Engineer: Two sequences to start from.
Target, a RimJ/RimL-family protein N-acetyltransferase from Butyrivibrio: MKYDIVGKTIGLRKMKIDDCEKIVEWRNNERVRERYVYREKFSLEAQQKYYKEQVQTKNVFQYMICELNNNDRAIGSVVFKDYKLSDRQIEYGLFIGEDDTIGKGYGKETAQLSMELGFEKFEVDRIISSIFCDNIPSLVIHIKAGMLPCMILHDVECTDGERKDMIILEAKRKNT
Starting minibinder, 66 residues: MSDEIQEILEELLKHFVERLEERPPRNSPFSEYSEPDRATMKDILLKMSAHFSAEEMREFLEALRR

This is the structural model for those sequences.
Amino acid sequence: MKYDIVGKTIGLRKMKIDDCEKIVEWRNNERVRERYVYREKFSLEAQQKYYKEQVQTKNVFQYMICELNNNDRAIGSVVFKDYKLSDRQIEYGLFIGEDDTIGKGYGKETAQLSMELGFEKFEVDRIISSIFCDNIPSLVIHIKAGMLPCMILHDVECTDGERKDMIILEAKRKNT
Amino acid sequence: MSDEIQEILEELLKHFVERLEERPPRNSPFSEYSEPDRATMKDILLKMSAHFSAEEMREFLEALRR
């Protein structure tokens, strides 16, 4: 298994077309789905089209989170997107897809590796993440990874009509 | 809520609010800090205390201080 970055318990590798089935399963899981503004259910065909049009074209940089000590099992995903040249900025997010891996510290380690990978790979001075204000575990994980609050977005409308507050966290390049 | 947890929450709120107050508002000077922003941050921290132990909350504060 070739990893783009390796930690103590997980590694991040580039998404492949065959990962689309797991991505669909995870994104349609309610625990995961409720964390996104885009609330529509995914079909495999739609995810494969997205992979071909966005991931293969390097408009989006998507990685699989894999357990190093469990046959490199993919358990979630990391996405970098929305590169803004004028701001030297990129957006990032993660989700843990496999329910049986919640609480193992994988989210914390993934956030740490993602900051390292993101600054190594992209010509950016900051990485941002938009997180629902009620997603406390994710806020804790990302603050511990070195991100800090920079903006609150009130009353963001999700595609199912729910309205929620979001907070934008930012990490800055240390050697800038 | 214990006095220890309340003290940790107040310190965390201070750090987070100071971070927001230092950002330029999109269409206004720094002196126009939004009260809804402070209220939202306080609500986040209160919800954190309901889900995590005092030791975990101290770890968060220590991470912010580094």
What does the site look like?

Analyst: The binder is three helices. On the target they meet a helix carrying I136, L139, V140, I143 and K144, and strands running through L148 to H154, with I167, E170 and K172 alongside. Much of that surface is nonpolar, with charged residues around it. Nothing here has been measured in a lab: the structures are computed, and each verdict rests on how a structure prediction model rates the interface.

Engineer: The first design carries M41→K/K47→F, both in the binder's helix 2. How does it fare?

Analyst: It ranks worse, so the starting design remains the baseline. There, M41 packs against the target's P149 and I167, and K47 lies along I136. The variant's predicted pose is too uncertain to read new contacts from. A charge at 41, among nonpolar neighbours, may be part of the problem, but the two mutations aren't separated.

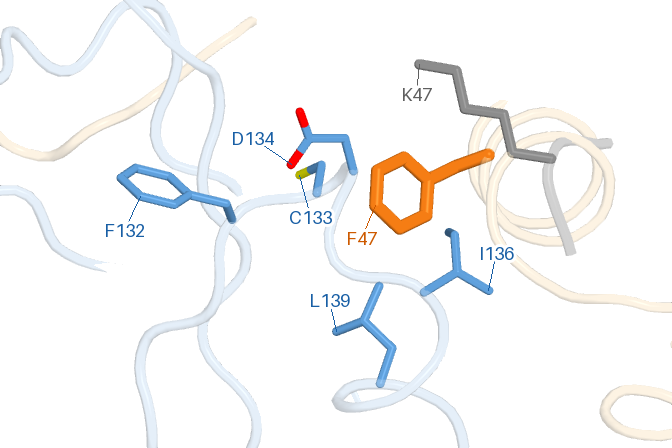
Close-up of K47→F, laid onto the earlier design's pose, with the old side chain gray, the new one orange and the target's F132, C133, D134, I136 and L139 blue. Here and below, any dashes link polar atoms that lie close in one sampled model; only those that persist from model to model count as bonds in the text.

Engineer: Next is P36→R/H51→Y, at either end of helix 2.

Analyst: This one comes out ahead in the prediction and becomes the baseline. P36 has only a marginal contact with the target's H154; R36 packs there and forms salt bridges with D155 and D165. H51 has no steady contact, whereas Y51 packs on I136 and V140, and its backbone hydrogen-bonds to K144. Opposite charges at 36 and a larger aromatic at 51 plausibly both help, in shares unknown.

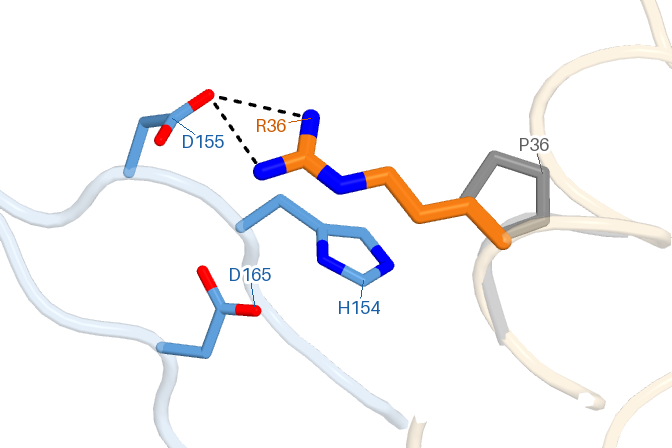
Close-up of P36→R with the target's H154, D155 and D165.

Engineer: On that baseline, N27→R/D37→N. Residue 27 is in a loop, 37 in helix 2.

Analyst: Better again, and it is carried forward. The contacts hardly say why: residue 27 has no steady target contact before or after, and N37 keeps D37's packing on the target's I152 and its hydrogen bond to H154. Removing a negative charge close to the target's acidic D155 could be favorable, but that is only an inference.

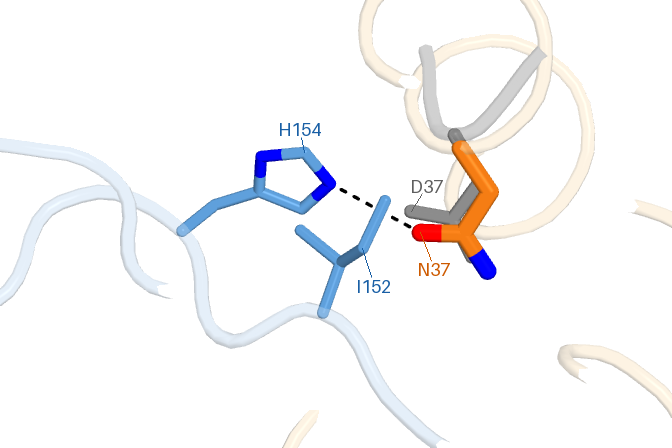
Close-up of D37→N with the target's I152 and H154.

Engineer: What about R19→K/E56→K, in helices 1 and 3?

Analyst: It falls far behind in the prediction, and the baseline stands. R19 packs on the target's L148, hydrogen-bonds to the backbone of P149 and pairs with E170; K19 keeps only a faint touch on L148. E56 gives up its salt bridge with the target's K144, where a lysine would bring like charge. Lysine also has fewer hydrogen-bonding groups than arginine, so keeping the charge at 19 may not be enough.

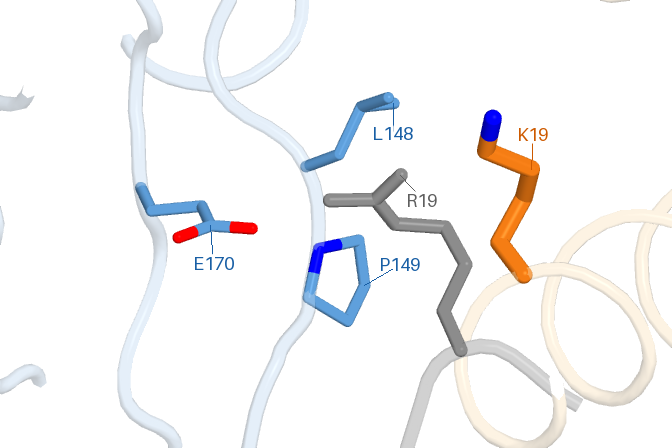
Close-up of R19→K with the target's L148, P149 and E170.

Engineer: M41→K returns, now with a different partner: M41→K/I44→L.

Analyst: That ranks far worse and is dropped. In the baseline, M41 packs on the target's P149 and I167, and I44 on C133 and L139. With no trustworthy pose for the variant, the lost contacts can't be traced. Charge at 41 is again a reasonable suspect, since leucine is as nonpolar as isoleucine, but the pair was tested together.

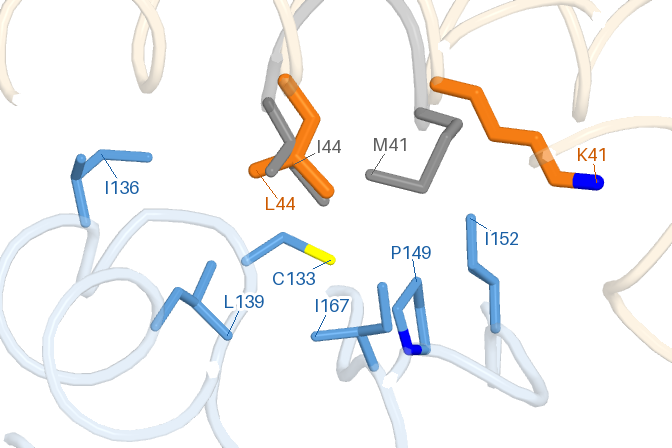
Close-up of M41→K and I44→L with the target's C133, I136, L139, P149, I152 and I167.

Engineer: And R19→Y/M48→A, in helices 1 and 2?

Analyst: Behind the baseline, which doesn't change. Y19 does find contacts, packing on the target's P149, C150 and E170 and hydrogen-bonding to E170, but it cannot supply arginine's positive charge. Meanwhile A48, much smaller than methionine, loses most of M48's packing on L139, V140 and I143. Either change could be costly, and the result doesn't divide the blame.

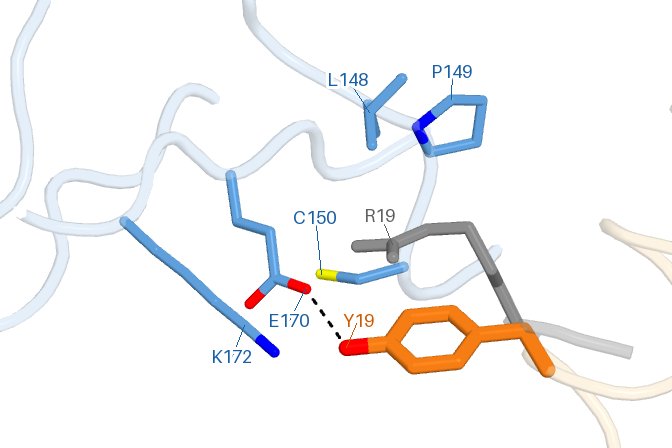
Close-up of R19→Y with the target's L148, P149, C150, E170 and K172.

Engineer: A single mutation now: Y51→F in helix 2.

Analyst: It ranks level with the baseline, so Y51 stays. F51 makes the same contacts: packing on the target's I136 and V140, plus the hydrogen bond from its own backbone to K144. The tyrosine's hydroxyl therefore seems dispensable here, while the aromatic ring is kept.

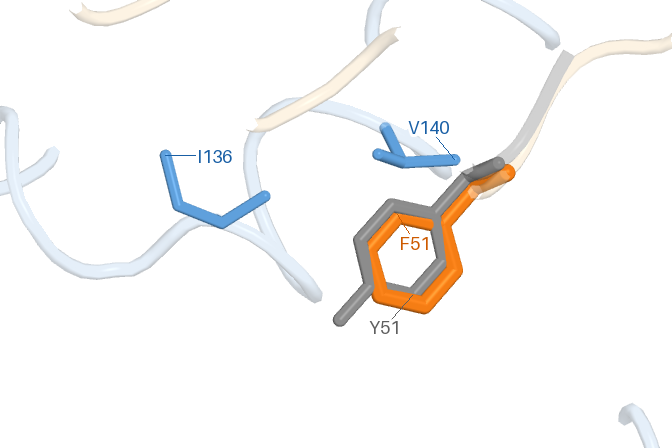
Close-up of Y51→F with the target's I136 and V140.

Engineer: Another single mutation, N37→M, still in helix 2.

Analyst: Ahead in the prediction, and the new baseline. M37 keeps the packing on the target's I152 but loses N37's hydrogen bond to H154, which the binder's T40 now makes instead. P25 also gains packing on M151 and L153. A nonpolar side chain plausibly suits I152 better than a polar one, and here no second mutation clouds the result.

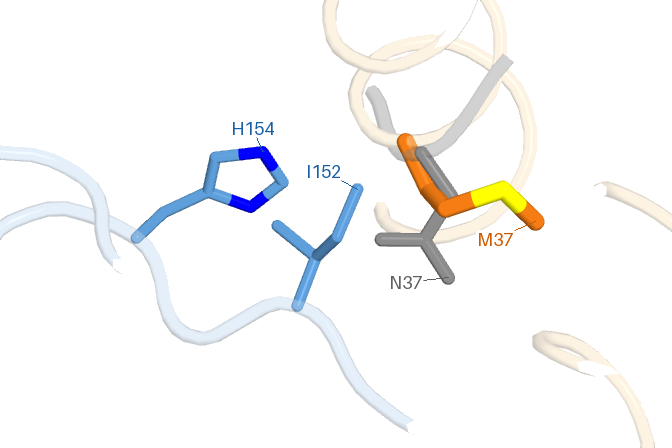
Close-up of N37→M with the target's I152 and H154.

Engineer: Then F16→V/P29→R, in helix 1 and the loop after it.

Analyst: The pair ranks better and is kept. V16 still packs on the target's P149, as F16 did, and R29 has no steady contact, just like P29. Elsewhere, F60 gains P149 and A63 gains L148, while M41 loses P149 and M48 loses L139. The smaller valine may let helix 3 settle closer, though P29→R can't be ruled out as a contributor.

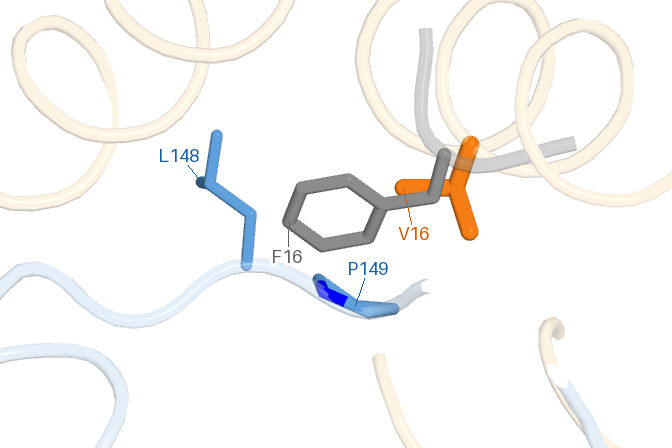
Close-up of F16→V with the target's L148 and P149.

Engineer: Position 19 again: R19→Y/S31→Y.

Analyst: Worse than the baseline, so it goes no further. Y19 packs on the target's C150, M151 and E170, but the salt bridge with E170 and the hydrogen bond to P149's backbone are gone. Around it, L20 lets go of P149 and C150. Residue 31 has no steady contact either way. Losing the positive charge opposite E170 is the likeliest cost.

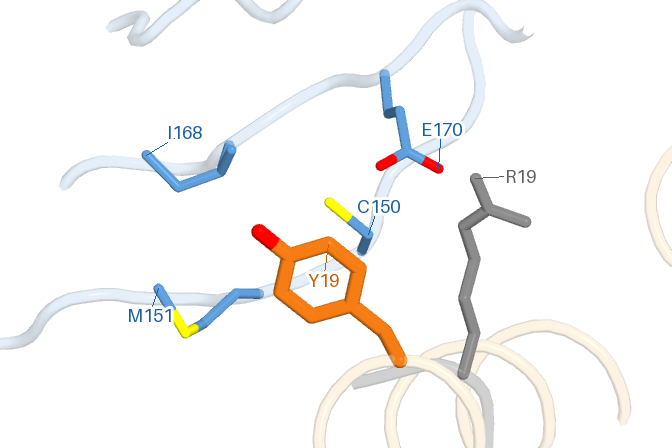
Close-up of R19→Y, the old binder laid onto the new pose, with the target's C150, M151, I168 and E170.

Engineer: How does K47→R/A63→R do, in helices 2 and 3?

Analyst: There is no real difference in rank, and the baseline is retained. R47 packs on the target's I136 just as K47 does. R63 adds contacts, packing on G146 as well as L148 and hydrogen-bonding to I143's backbone, yet the prediction gives no credit for them. The contacts don't explain why.

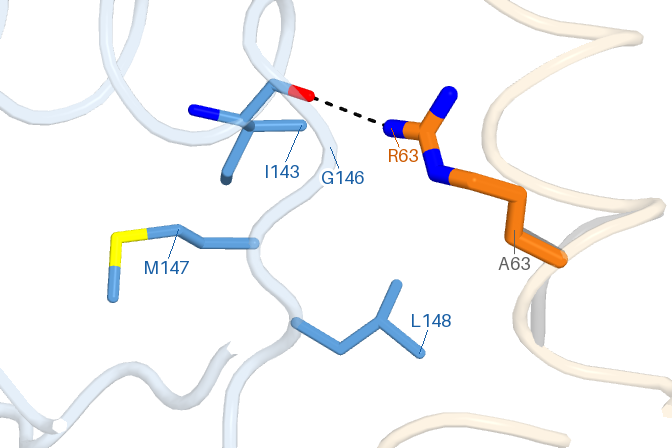
Close-up of A63→R with the target's I143, G146, M147 and L148.

Engineer: P25→K, alone, in the loop between helices 1 and 2?

Analyst: That lands far behind the baseline, which keeps P25. The proline packs on the target's M151 and L153; K25 has no steady contact, and Y33 loses its packing on I152 too. A charged, flexible lysine is probably a poor substitute for a nonpolar residue beside methionine and leucine.

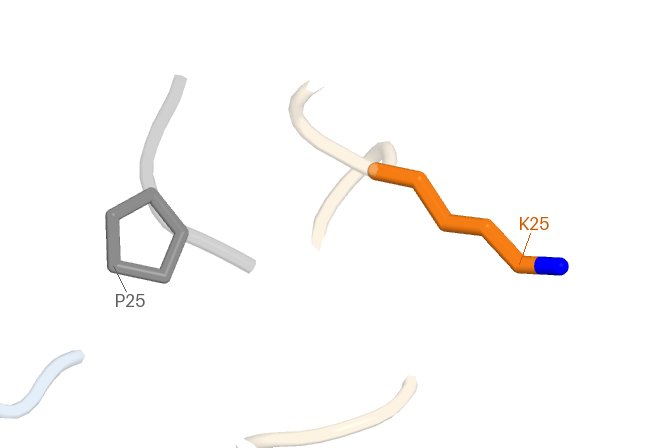
Close-up of P25→K, the old binder laid onto the new pose, with no target residue close enough to be drawn.

Engineer: And K47→R by itself?

Analyst: On a par with the baseline, so nothing changes. Both side chains pack on the target's I136. They share a positive charge and a long chain, which probably makes them interchangeable here.

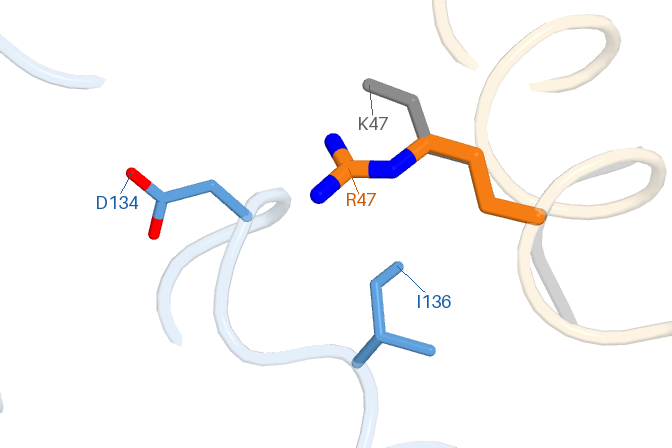
Close-up of K47→R with the target's D134 and I136.

Engineer: Back to the middle of helix 2 with M41→F/I44→D.

Analyst: Far worse in the ranking, and rejected. M41 now packs on the target's I152 and I167, and I44 on C133. The variant has no reliable pose to compare. An acidic side chain at 44 would sit poorly in nonpolar surroundings, but the bulkier F41 may also contribute.

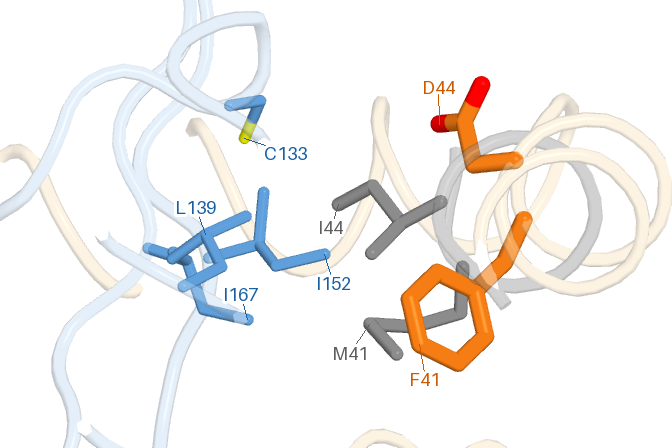
Close-up of M41→F and I44→D, laid onto the earlier design's pose, with the target's C133, L139, I152 and I167.

Engineer: R19→T/Y51→K?

Analyst: It comes out behind, leaving the baseline in place. T19, short and uncharged, only grazes the target's P149 and C150 and loses the link to E170. K51 still packs on V140 but no longer on I136, while its backbone keeps the hydrogen bond to K144. Both changes look unhelpful, and their effects remain entangled.

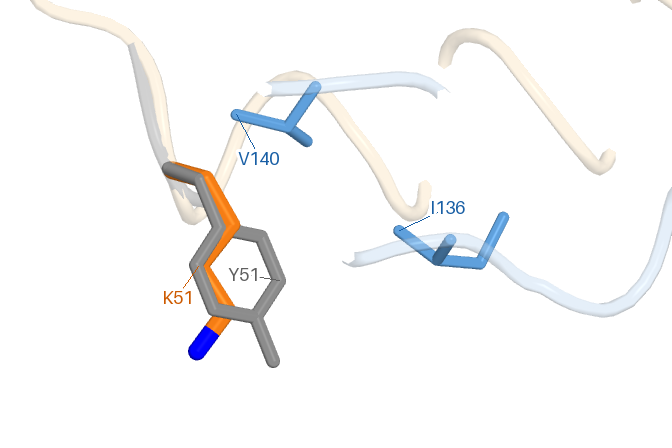
Close-up of Y51→K with the target's I136 and V140.

Engineer: Finally, A63→R alone?

Analyst: It ranks about even, so A63 stays. R63 again packs on the target's G146 and L148 and hydrogen-bonds to I143's backbone, but Y33 loses its packing on I152. That loss might offset the gain.

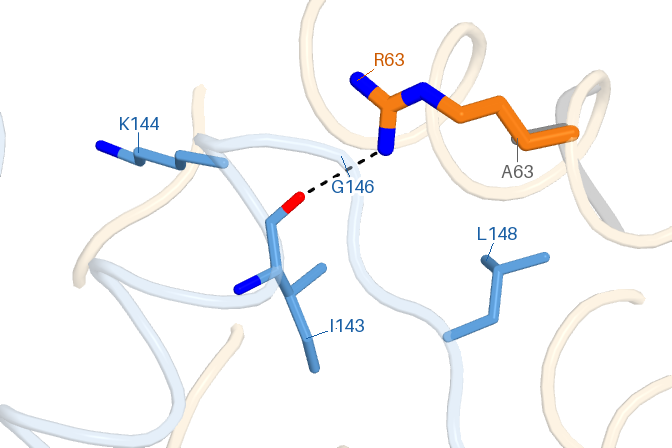
Close-up of A63→R with the target's I143, K144, G146 and L148.

Engineer: Which design is best overall?

Analyst: The one that gained F16→V/P29→R, the last to become the baseline. It ranks far better than the start, with a confidently predicted interface.
Best design: MSDEIQEILEELLKHVVERLEERPPRRSRFSEYSERMRATMKDILLKMSAYFSAEEMREFLEALRR

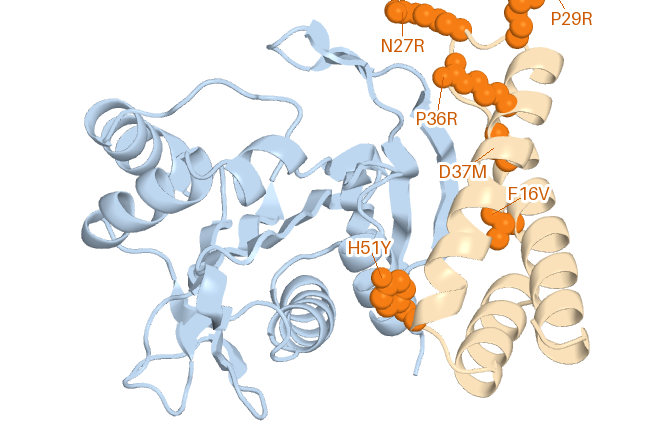
The whole final complex, target pale blue and binder pale orange, with the side chains that differ from the start as orange spheres.

Engineer: So what does this target want from a binder?

Analyst: The predictions favor a nonpolar helix 2 with well-placed charges around it. Position 37 does best with methionine against I152, and P25 should stay nonpolar beside M151 and L153; both were tested alone. Arginine is favored at 19, facing E170 and P149: lysine, tyrosine and threonine all ranked worse, though always alongside another mutation. R36 suits the acidic D155 and D165, and E56 suits K144, with the same caution about paired changes.

At 51, an aromatic ring over I136 and V140 is the safer choice, with or without the hydroxyl. M41 and I44 are best left nonpolar and unchanged, although no variant isolates either. Position 47 accepts lysine or arginine, and 63 tolerates arginine without benefit. Above all, avoid putting charge against the nonpolar patch, and don't assume that an extra contact means stronger predicted binding.